# Side-chain changes in a nanobody against 3-demethoxyubiquinol 3-hydroxylase

The target is 3-demethoxyubiquinol 3-hydroxylase from Alphaproteobacteria.

Target sequence: MDFKERTLNKERIEEIIRVDHAGEHGATAIYKGTLDILNLYGDEETKRIIKEMAEGEKKHVNEFNKLIKDRSIRPTALLPFWKITGYSLGALSAIYGKQAIMACTEAVEEVIDKHYSNQIEELEESGFEKDLLESIKEFHAEEVEHETIARQEGGEASPFISFFKDVVRFGCRGAIKISEKI

Starting nanobody, numbered sequentially: QVQLQESGGGLVQAGGSLRLSCTTSGFTSSLYSVSWFRQAPGEEREFVGAIFVSTGYTYYADSVKGRFTISRDNAKNTFYLQMNSLKTEDTAVYYCAALKEPVYDFTLPEEYDYWGQGTQVTVSS

Here is the predicted structure of the unmutated complex.
């Protein structure tokens, strides 16, 4: 394996796993913040929907925790910030109600959808990491499902909700870019 | 390849109930979603409802919401459409359709590559 062929190399694979590990922990924190508020006075149908999504995220987190450990990859230094920020975002969304919860979820999942799509394309072109590629494809399909459900349950966005989604999208894109390197 | 077969269609009086089945076979991986469509004579296929396999989330067209329920058996090879409080306007050929991959708009029939042959449901007054 020579200099040029190492462009999709160990370092890039570690970056992929590091940022996905951070993102899955962030998503789990978002759902936990949302559910903690919904348990206080949320409607049962919204709680059921979010709980199912959160269960799906546990599987994703467990896989990336295993990859981090098995490959001796440094987790992002920002992991505590992801967890705290994610929890706070989820809880604040739930305080504002179902539309904010679903808008937050849709915006986050939309960014993850694009993020995973780009990684899939990168891994397919390389021909390496077939098992990682298959895991990311599975997780991508589940994240797109969450995005679709949130869109359907959120309904038509008000100007405030549209602005909120834009802020969430912007923050998520920034966090992903930083967490790949750090 | 995925193969779909509907069953359970028939004649029923208005206000009655009927349960359709969609048996899936010939696939090596989990389906993303299974949907029901219907087509009345001279009309285009109309979305009825969907179930997402991973979460069990269900979504229904407004015209059937509250009357129709989609479910899945424990063997995960059969999907049901329970139709209650049937109306004469529910008369149609009912199709099940499946997705192996996510699509942007799962309510559009042109997004589906896997279809059953259809089962006739006739609701008499």
């Amino acid at each position: 394996m020579d200099f040029k062929e190492r462009t999709l190399n160990k370092e890039r694979i570690e970056e992929i796993i590091r940022v996905d590990h951070a993102g899955e922990h962030g998503a789990t924190a978002i759902y936990k913040g949302t559910l903690d508020i919904l348990n206080l006075y949320g409607d049962e149908e919204t709680k059921r929907i979010i709980k199912e999504m959160a269960e799906g995220e546990k599987k994703h987190v467990n896989e990336f925790n295993k990859l981090i450990k098995d490959r001796s990859i440094r987790p992002t230094a920002l992991l505590p910030f992801w967890k705290i920020t994610g929890y706070s975002l989820g809880a604040l969304s739930a305080i504002y109600g179902k539309q904010a919860i679903m808008a937050c979820t849709e915006a986050v999942e939309e960014v993850i959808d694009k993020h995973y799509s780009n990684q899939i394309e990168e891994l397919e072109e390389s021909g390496f990491e077939k098992d990682l590629l298959e895991s990311i494809k599975e997780f991508h399909a589940e994240e797109v499902e969450h995005e679709t459900i949130a869109r359907q349950e959120g309904g038509e966005a008000s100007p405030f909700i549209s602005f909120f989604k834009d802020v969430v999208r912007f923050g998520c894109r920034g966090a992903i870019k930083i967490s790949e390197k750090i | 390849q995925v193969q779909l077969q509907e069953s359970g269609g028939g004649l029923v009086q208005a206000g009655g109930s009927l349960r359709l089945s969609c048996t899936t076979s010939g696939f090596t991986s989990s389906l993303y979603s299974v949907s029901w469509f219907r087509q009345a004579p001279g009309e285009e296929r109309e979305f009825v409802g969907a179930i997402f396999v991973s979460t069990g989330y269900t979504y229904y067209a407004d015209s059937v919401k509250g009357r129709f329920t989609i479910s899945r058996d424990n063997a995960k090879n059969t999907f049901y459409l329970q139709m209650n409080s049937l109306k004469t306007e529910d008369t149609a050929v009912y199709y099940c359709a499946a997705l192996k991959e996510p699509v942007y708009d799962f309510t559009l029939p042109e997004e589906y590559d896997y279809w059953g042959q259809g089962t006739q449901v006739t609701v008499s007054s």

All structures and binding outcomes here are computed predictions, untested by experiment.

## Tyr32 to Phe

The first variant changes the binder's Tyr32 to Phe. This CDR1 tyrosine rests against the target's Glu145 and hydrogen bonds to its backbone. Judged against the starting design, the change improves predicted binding.

Phenylalanine gives up the hydrogen bond but touches target Val144, Glu145 and Thr148, while binder Tyr104 gains contact with target Arg151. Without its hydroxyl, the ring probably settles more fully against the helix. This variant becomes the working design.

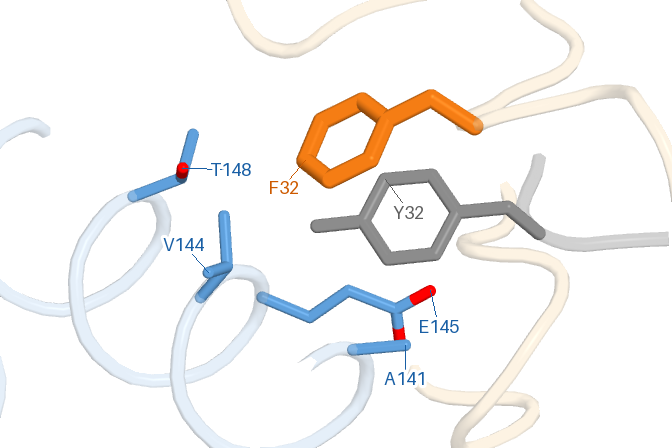
Tyr32 to Phe, with the old side chain in gray, the new one in orange, and target Ala141, Val144, Glu145 and Thr148 in blue. Each close-up shows one of several predicted models, with close polar atoms joined by dashes; a bond that most other predictions lack is treated as absent in the text.

## Tyr104 to Asp

In CDR3, binder Tyr104 lies against the target's Arg151. With Tyr104 changed to Asp, the binder is predicted to hold the target about as firmly.

The aspartate only grazes target Arg151 and Gln152. Attraction between opposite charges may offset the lost ring contact, though no salt bridge appears. The working design keeps Tyr104.

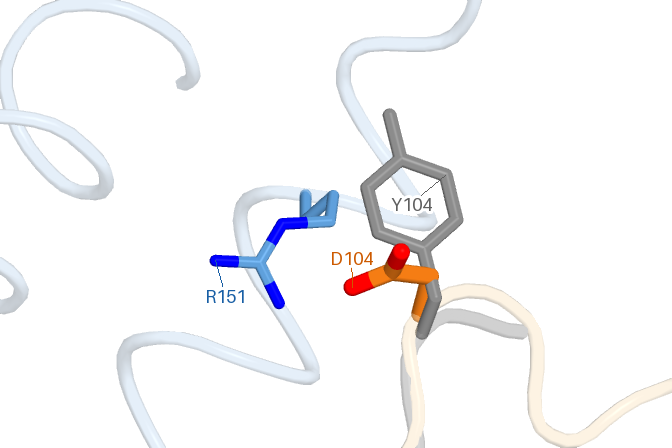
Tyr104 to Asp, beside target Arg151.

## Ser54 to Ala

Binder Ser54, in CDR2, touches target Ala141 and Glu142 and hydrogen bonds to Glu145 through both backbone and side chain. For predicted binding, changing Ser54 to Ala is beneficial.

Alanine keeps the backbone bond and both neighbors, and trades the hydroxyl's bond for close contact with Glu145. A hydroxyl must shed water to bond at an interface, so simple packing may be worth more here. Ala54 joins the working design.

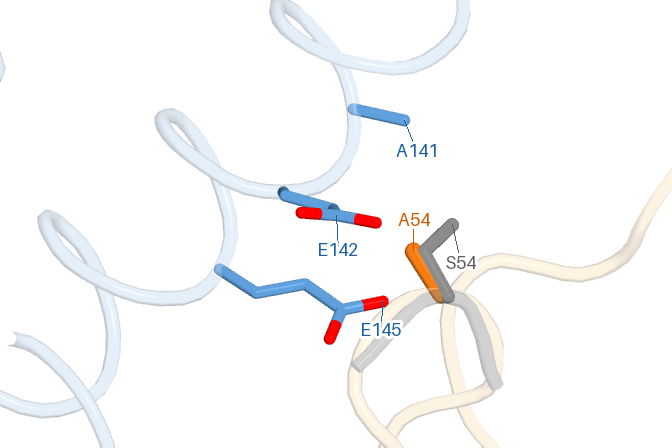
Ser54 to Ala, with target Ala141, Glu142 and Glu145.

## Phe106 to Ile

The binder's Phe106, in CDR3, sits against target Thr148 and Gln152. The Phe106 to Ile variant roughly keeps its predicted affinity.

Isoleucine retains only the Gln152 contact, while the backbone of binder Tyr104 gains a hydrogen bond to that same glutamine. The loss and gain may balance, and a branched hydrocarbon seems an adequate substitute for the ring. Phe106 stays.

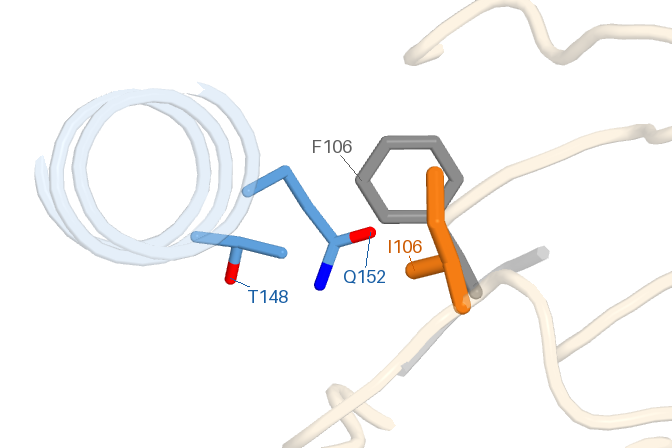
Phe106 to Ile, near target Thr148 and Gln152.

## Phe106 to Tyr

Changing binder Phe106 to Tyr adds a hydroxyl to the ring that meets target Thr148 and Gln152. Compared with the working design, this diminishes predicted binding.

Tyrosine keeps only Gln152, and its neighbors rearrange. Binder Tyr57 leaves target Ile49, and binder Tyr59 moves from target Gln152 and Glu153 to Ile149. New hydrogen bonds join binder Tyr57 to the target's Glu52 backbone and binder Asp105 to Gln152. Since isoleucine also loses Thr148 without penalty, the wider disturbance is the likelier cause. The change is dropped.

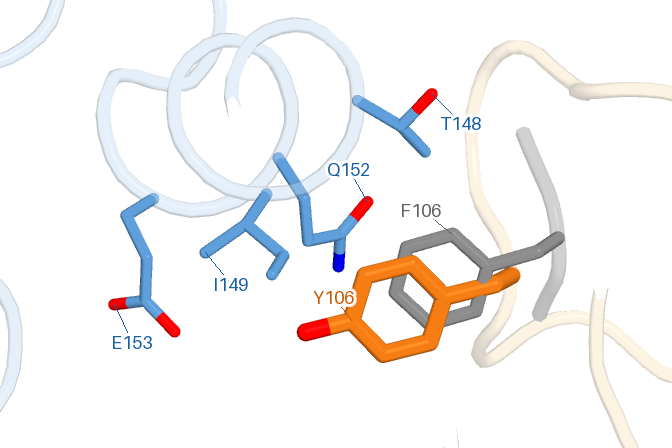
Phe106 to Tyr, with target Thr148, Ile149, Gln152 and Glu153.

## Phe52 to Asn

Binder Phe52, in CDR2, lies across target Glu145, Thr148 and Ile149. With Phe52 changed to Asn, the binder is expected to hold the target far less firmly.

No reliable bound arrangement emerges, so the new contacts are unknown. A short, polar amide probably cannot cover the nonpolar surface beneath the ring. The working design retains Phe52.

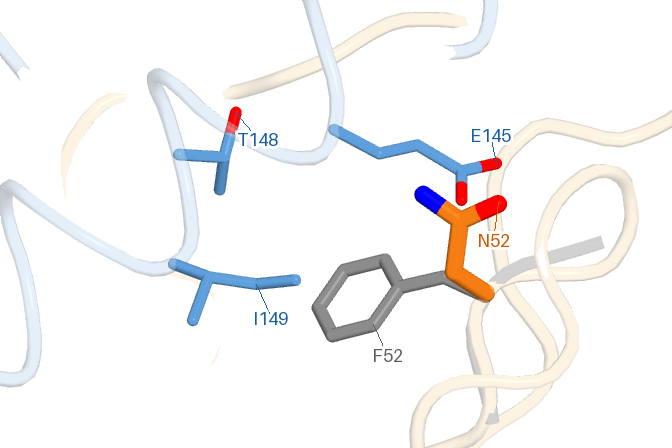
Phe52 to Asn, laid onto the working design's pose beside target Glu145, Thr148 and Ile149.

## Phe52 to Leu

Changing binder Phe52 to Leu puts a smaller hydrophobic side chain where the ring meets target Glu145, Thr148 and Ile149. For modelled binding, the change is harmful.

Leucine reaches Glu145 and Ile149 but misses Thr148. Binder Phe32 also loses target Val144, and binder Tyr57 loses target Ile49 and Glu52. Hydrophobicity alone seems insufficient, and the flat ring may help seat its neighbors. Leucine is set aside.

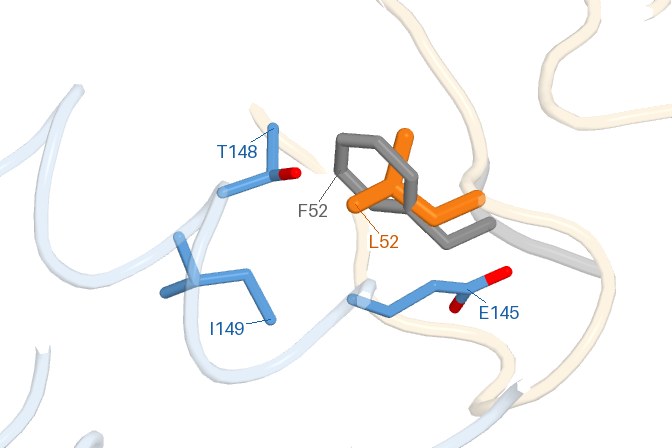
Phe52 to Leu, with target Glu145, Thr148 and Ile149.

## Tyr104 to Asp, with Ala54 in place

Binder Tyr104 still leans on target Arg151 now that the working design carries Ala54. In this setting, the Tyr104 to Asp variant loses predicted affinity.

As before, aspartate only brushes Arg151 and Gln152, which suggests that charge is an unreliable replacement for a ring against arginine. The contacts do not explain why the same change was neutral earlier. Tyr104 remains.

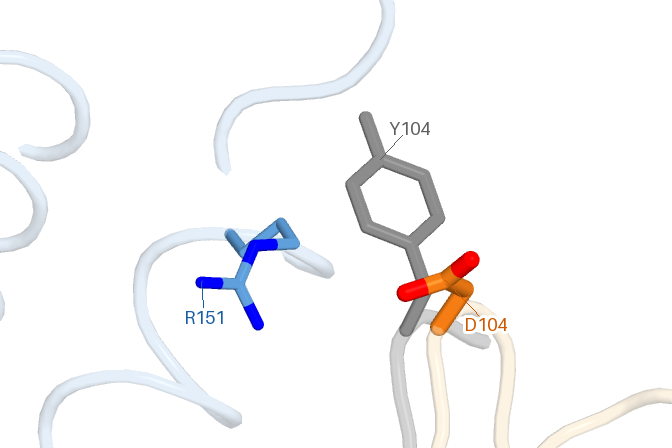
Tyr104 to Asp, shown with target Arg151.

## Phe52 to Arg

Changing binder Phe52 to Arg brings a positive charge to the ring's place on target Glu145, Thr148 and Ile149. Against the working design, it greatly diminishes predicted binding.

The binder cannot be placed with confidence. Despite the nearby glutamate, this spot probably calls for nonpolar packing, and stripping water from a charged group is costly. Phe52 is kept.

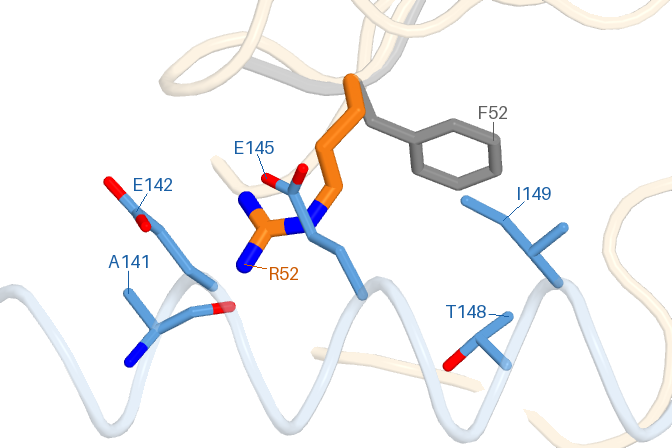
Phe52 to Arg, overlaid on the working design's pose near target Glu142, Glu145, Thr148 and Ile149.

## Ala54 to His

Binder Ala54 touches target Ala141, Glu142 and Glu145, with a backbone hydrogen bond to the last. With Ala54 changed to His, the modelled binder holds the target about as firmly.

Histidine loses Glu142, keeps the other contacts and adds a side-chain hydrogen bond to Glu145. There is apparently room for a larger residue. Both alanine and histidine press against Glu145 where serine does not, which may matter more than the extra bond. Ala54 stays.

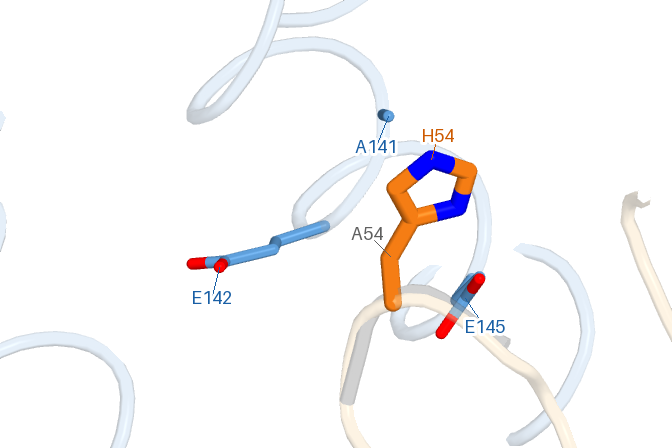
Ala54 to His, beside target Ala141, Glu142 and Glu145.

## Pro102 to Tyr

In CDR3, binder Pro102 rests on the target's Val144. For predicted binding, changing Pro102 to Tyr is very harmful.

Tyrosine touches target Val144, Thr148 and Arg151 and hydrogen bonds to the arginine, so the contacts alone do not explain the result. Proline restricts the backbone and may hold the loop in a useful shape. The working design keeps it.

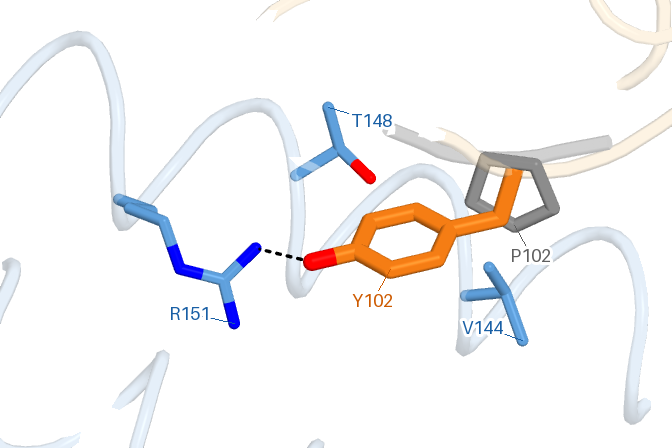
Pro102 to Tyr, with target Val144, Thr148 and Arg151.

## Phe52 to Tyr

Changing binder Phe52 to Tyr adds a hydroxyl to the ring covering target Glu145, Thr148 and Ile149. This variant loses a great deal of predicted affinity.

Tyrosine meets the same residues, and binder Tyr57 loses target Glu52, which seems too little to explain so large a drop. The hydroxyl may be confined where it has neither room nor a bonding partner. Phe52 remains in place.

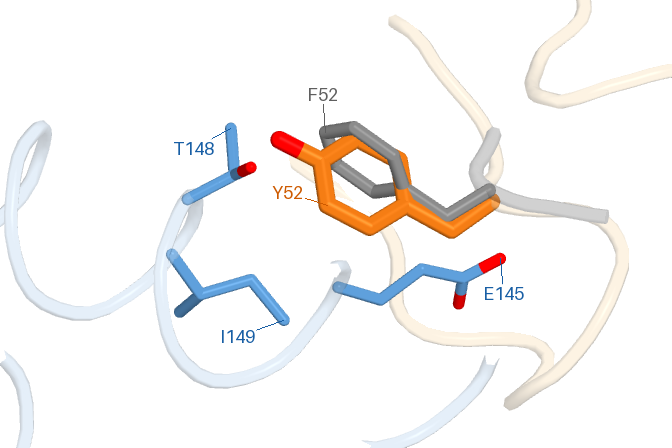
Phe52 to Tyr, against target Glu145, Thr148 and Ile149.

## Tyr59 to Ile

Binder Tyr59, in CDR2, lies along target Gln152 and Glu153. Relative to the working design, changing Tyr59 to Ile weakens predicted binding.

Isoleucine loses Gln152 and scarcely reaches Glu153. The shorter, branched side chain probably cannot span the gap that the ring fills. The change is not carried forward.

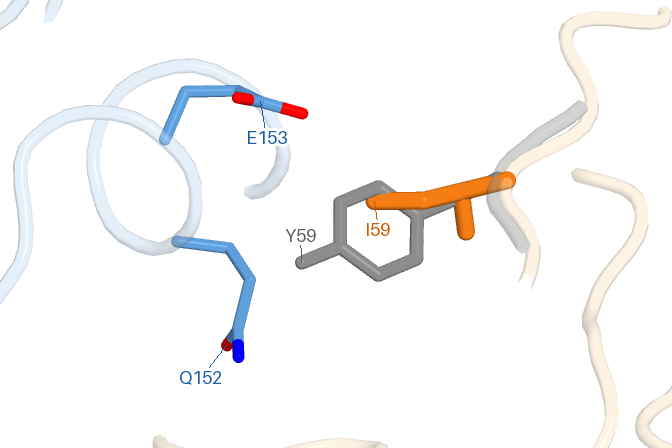
Tyr59 to Ile, near target Gln152 and Glu153.

## Phe52 to Lys

Changing binder Phe52 to Lys replaces the ring on target Glu145, Thr148 and Ile149 with a flexible, positively charged chain. With lysine, the binder is predicted to hold the target much less firmly.

The prediction yields no trustworthy complex. As with arginine, a possible attraction to Glu145 seems unable to replace the ring's packing. The working design is unchanged.

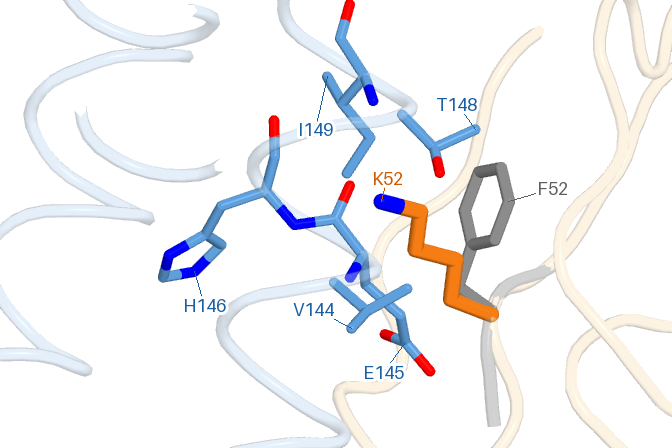
Phe52 to Lys, placed on the working design's pose near target Glu145, His146, Thr148 and Ile149.

## Phe32 to Ser

The binder's Phe32 spans target Val144, Glu145 and Thr148. For computed binding, changing Phe32 to Ser is detrimental.

Serine makes only a glancing contact with Glu145. Together with the tyrosine comparison, this suggests that the position contributes through a broad, nonpolar ring lying against the helix. Phe32 is retained.

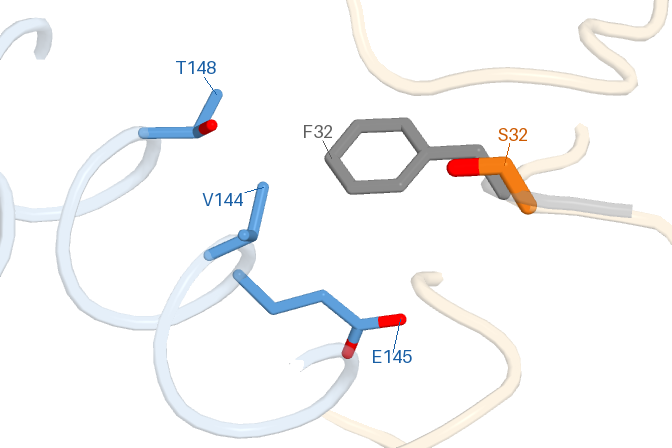
Phe32 to Ser, with target Val144, Glu145 and Thr148.

## Tyr57 to Met

In the working design, binder Tyr57 reaches from CDR2 to target Ile49, Glu52 and Ile149. The Tyr57 to Met variant gains predicted affinity.

Methionine keeps Glu52 and Ile149 and exchanges Ile49 for target Met53, while binder Thr107 gains contact with target Gln152. A flexible, nonpolar chain may fit between these helical segments better than a rigid ring. Met57 enters the working design.

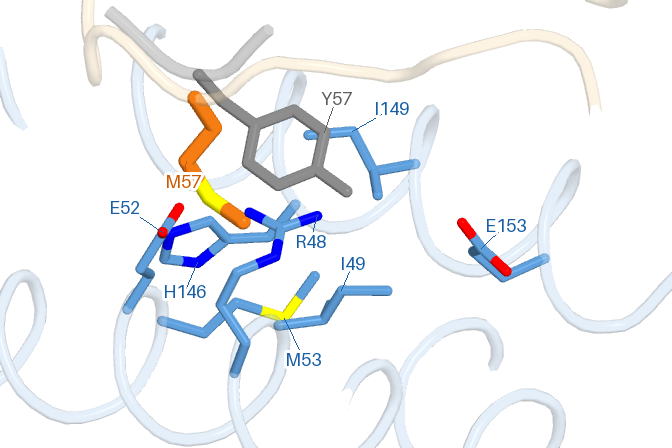
Tyr57 to Met, among target Ile49, Glu52, Met53 and Ile149.

## Phe32, Ala54 and Met57 together

The best design combines Tyr32 to Phe, Ser54 to Ala and Tyr57 to Met. Its predicted binding is far better than the starting design's, and its interface is modelled with confidence.

Final sequence: QVQLQESGGGLVQAGGSLRLSCTTSGFTSSLFSVSWFRQAPGEEREFVGAIFVATGMTYYADSVKGRFTISRDNAKNTFYLQMNSLKTEDTAVYYCAALKEPVYDFTLPEEYDYWGQGTQVTVSS

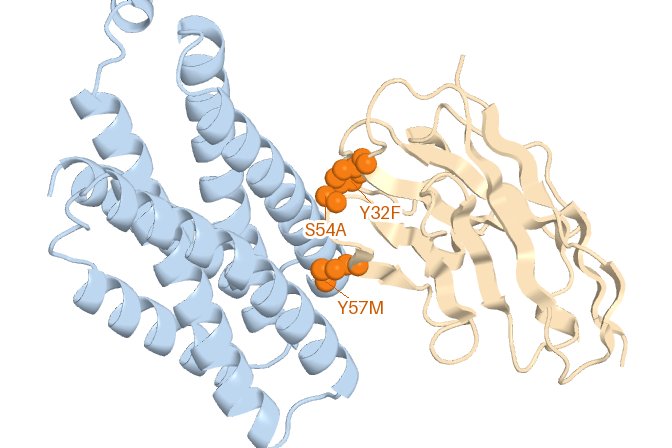
The final complex, with the target in pale blue, the binder in pale orange, and the changed side chains Phe32, Ala54 and Met57 as orange spheres.

## What this target wants from a binder

Although this helical site is rich in glutamate, the predictions favor well-fitted nonpolar side chains around target Glu145, Thr148 and Ile149. Binder position 52 is the most demanding of those tested, with phenylalanine outranking every replacement. The predictions also favor phenylalanine at binder position 32, methionine at 57 and proline at 102. Position 54 accepts alanine or histidine, and 106 accepts phenylalanine or isoleucine.

Binder Tyr59 and Tyr104 appear to supply useful reach, the former to target Gln152 and Glu153 and the latter to Arg151. In the final model, target Glu145 takes hydrogen bonds from the backbones of binder Val53, Ala54 and Thr55 and from the Thr55 side chain. The binder's framework Lys65 forms a salt bridge with target Glu45, though no variant tests its value.

The predictions argue against polar or charged residues at binder position 52, hydroxyls on the rings at 32, 52 and 106, and tyrosine in place of Pro102. They also disfavor shortening the side chains at 32, 59 or 104 until they lose touch with the target.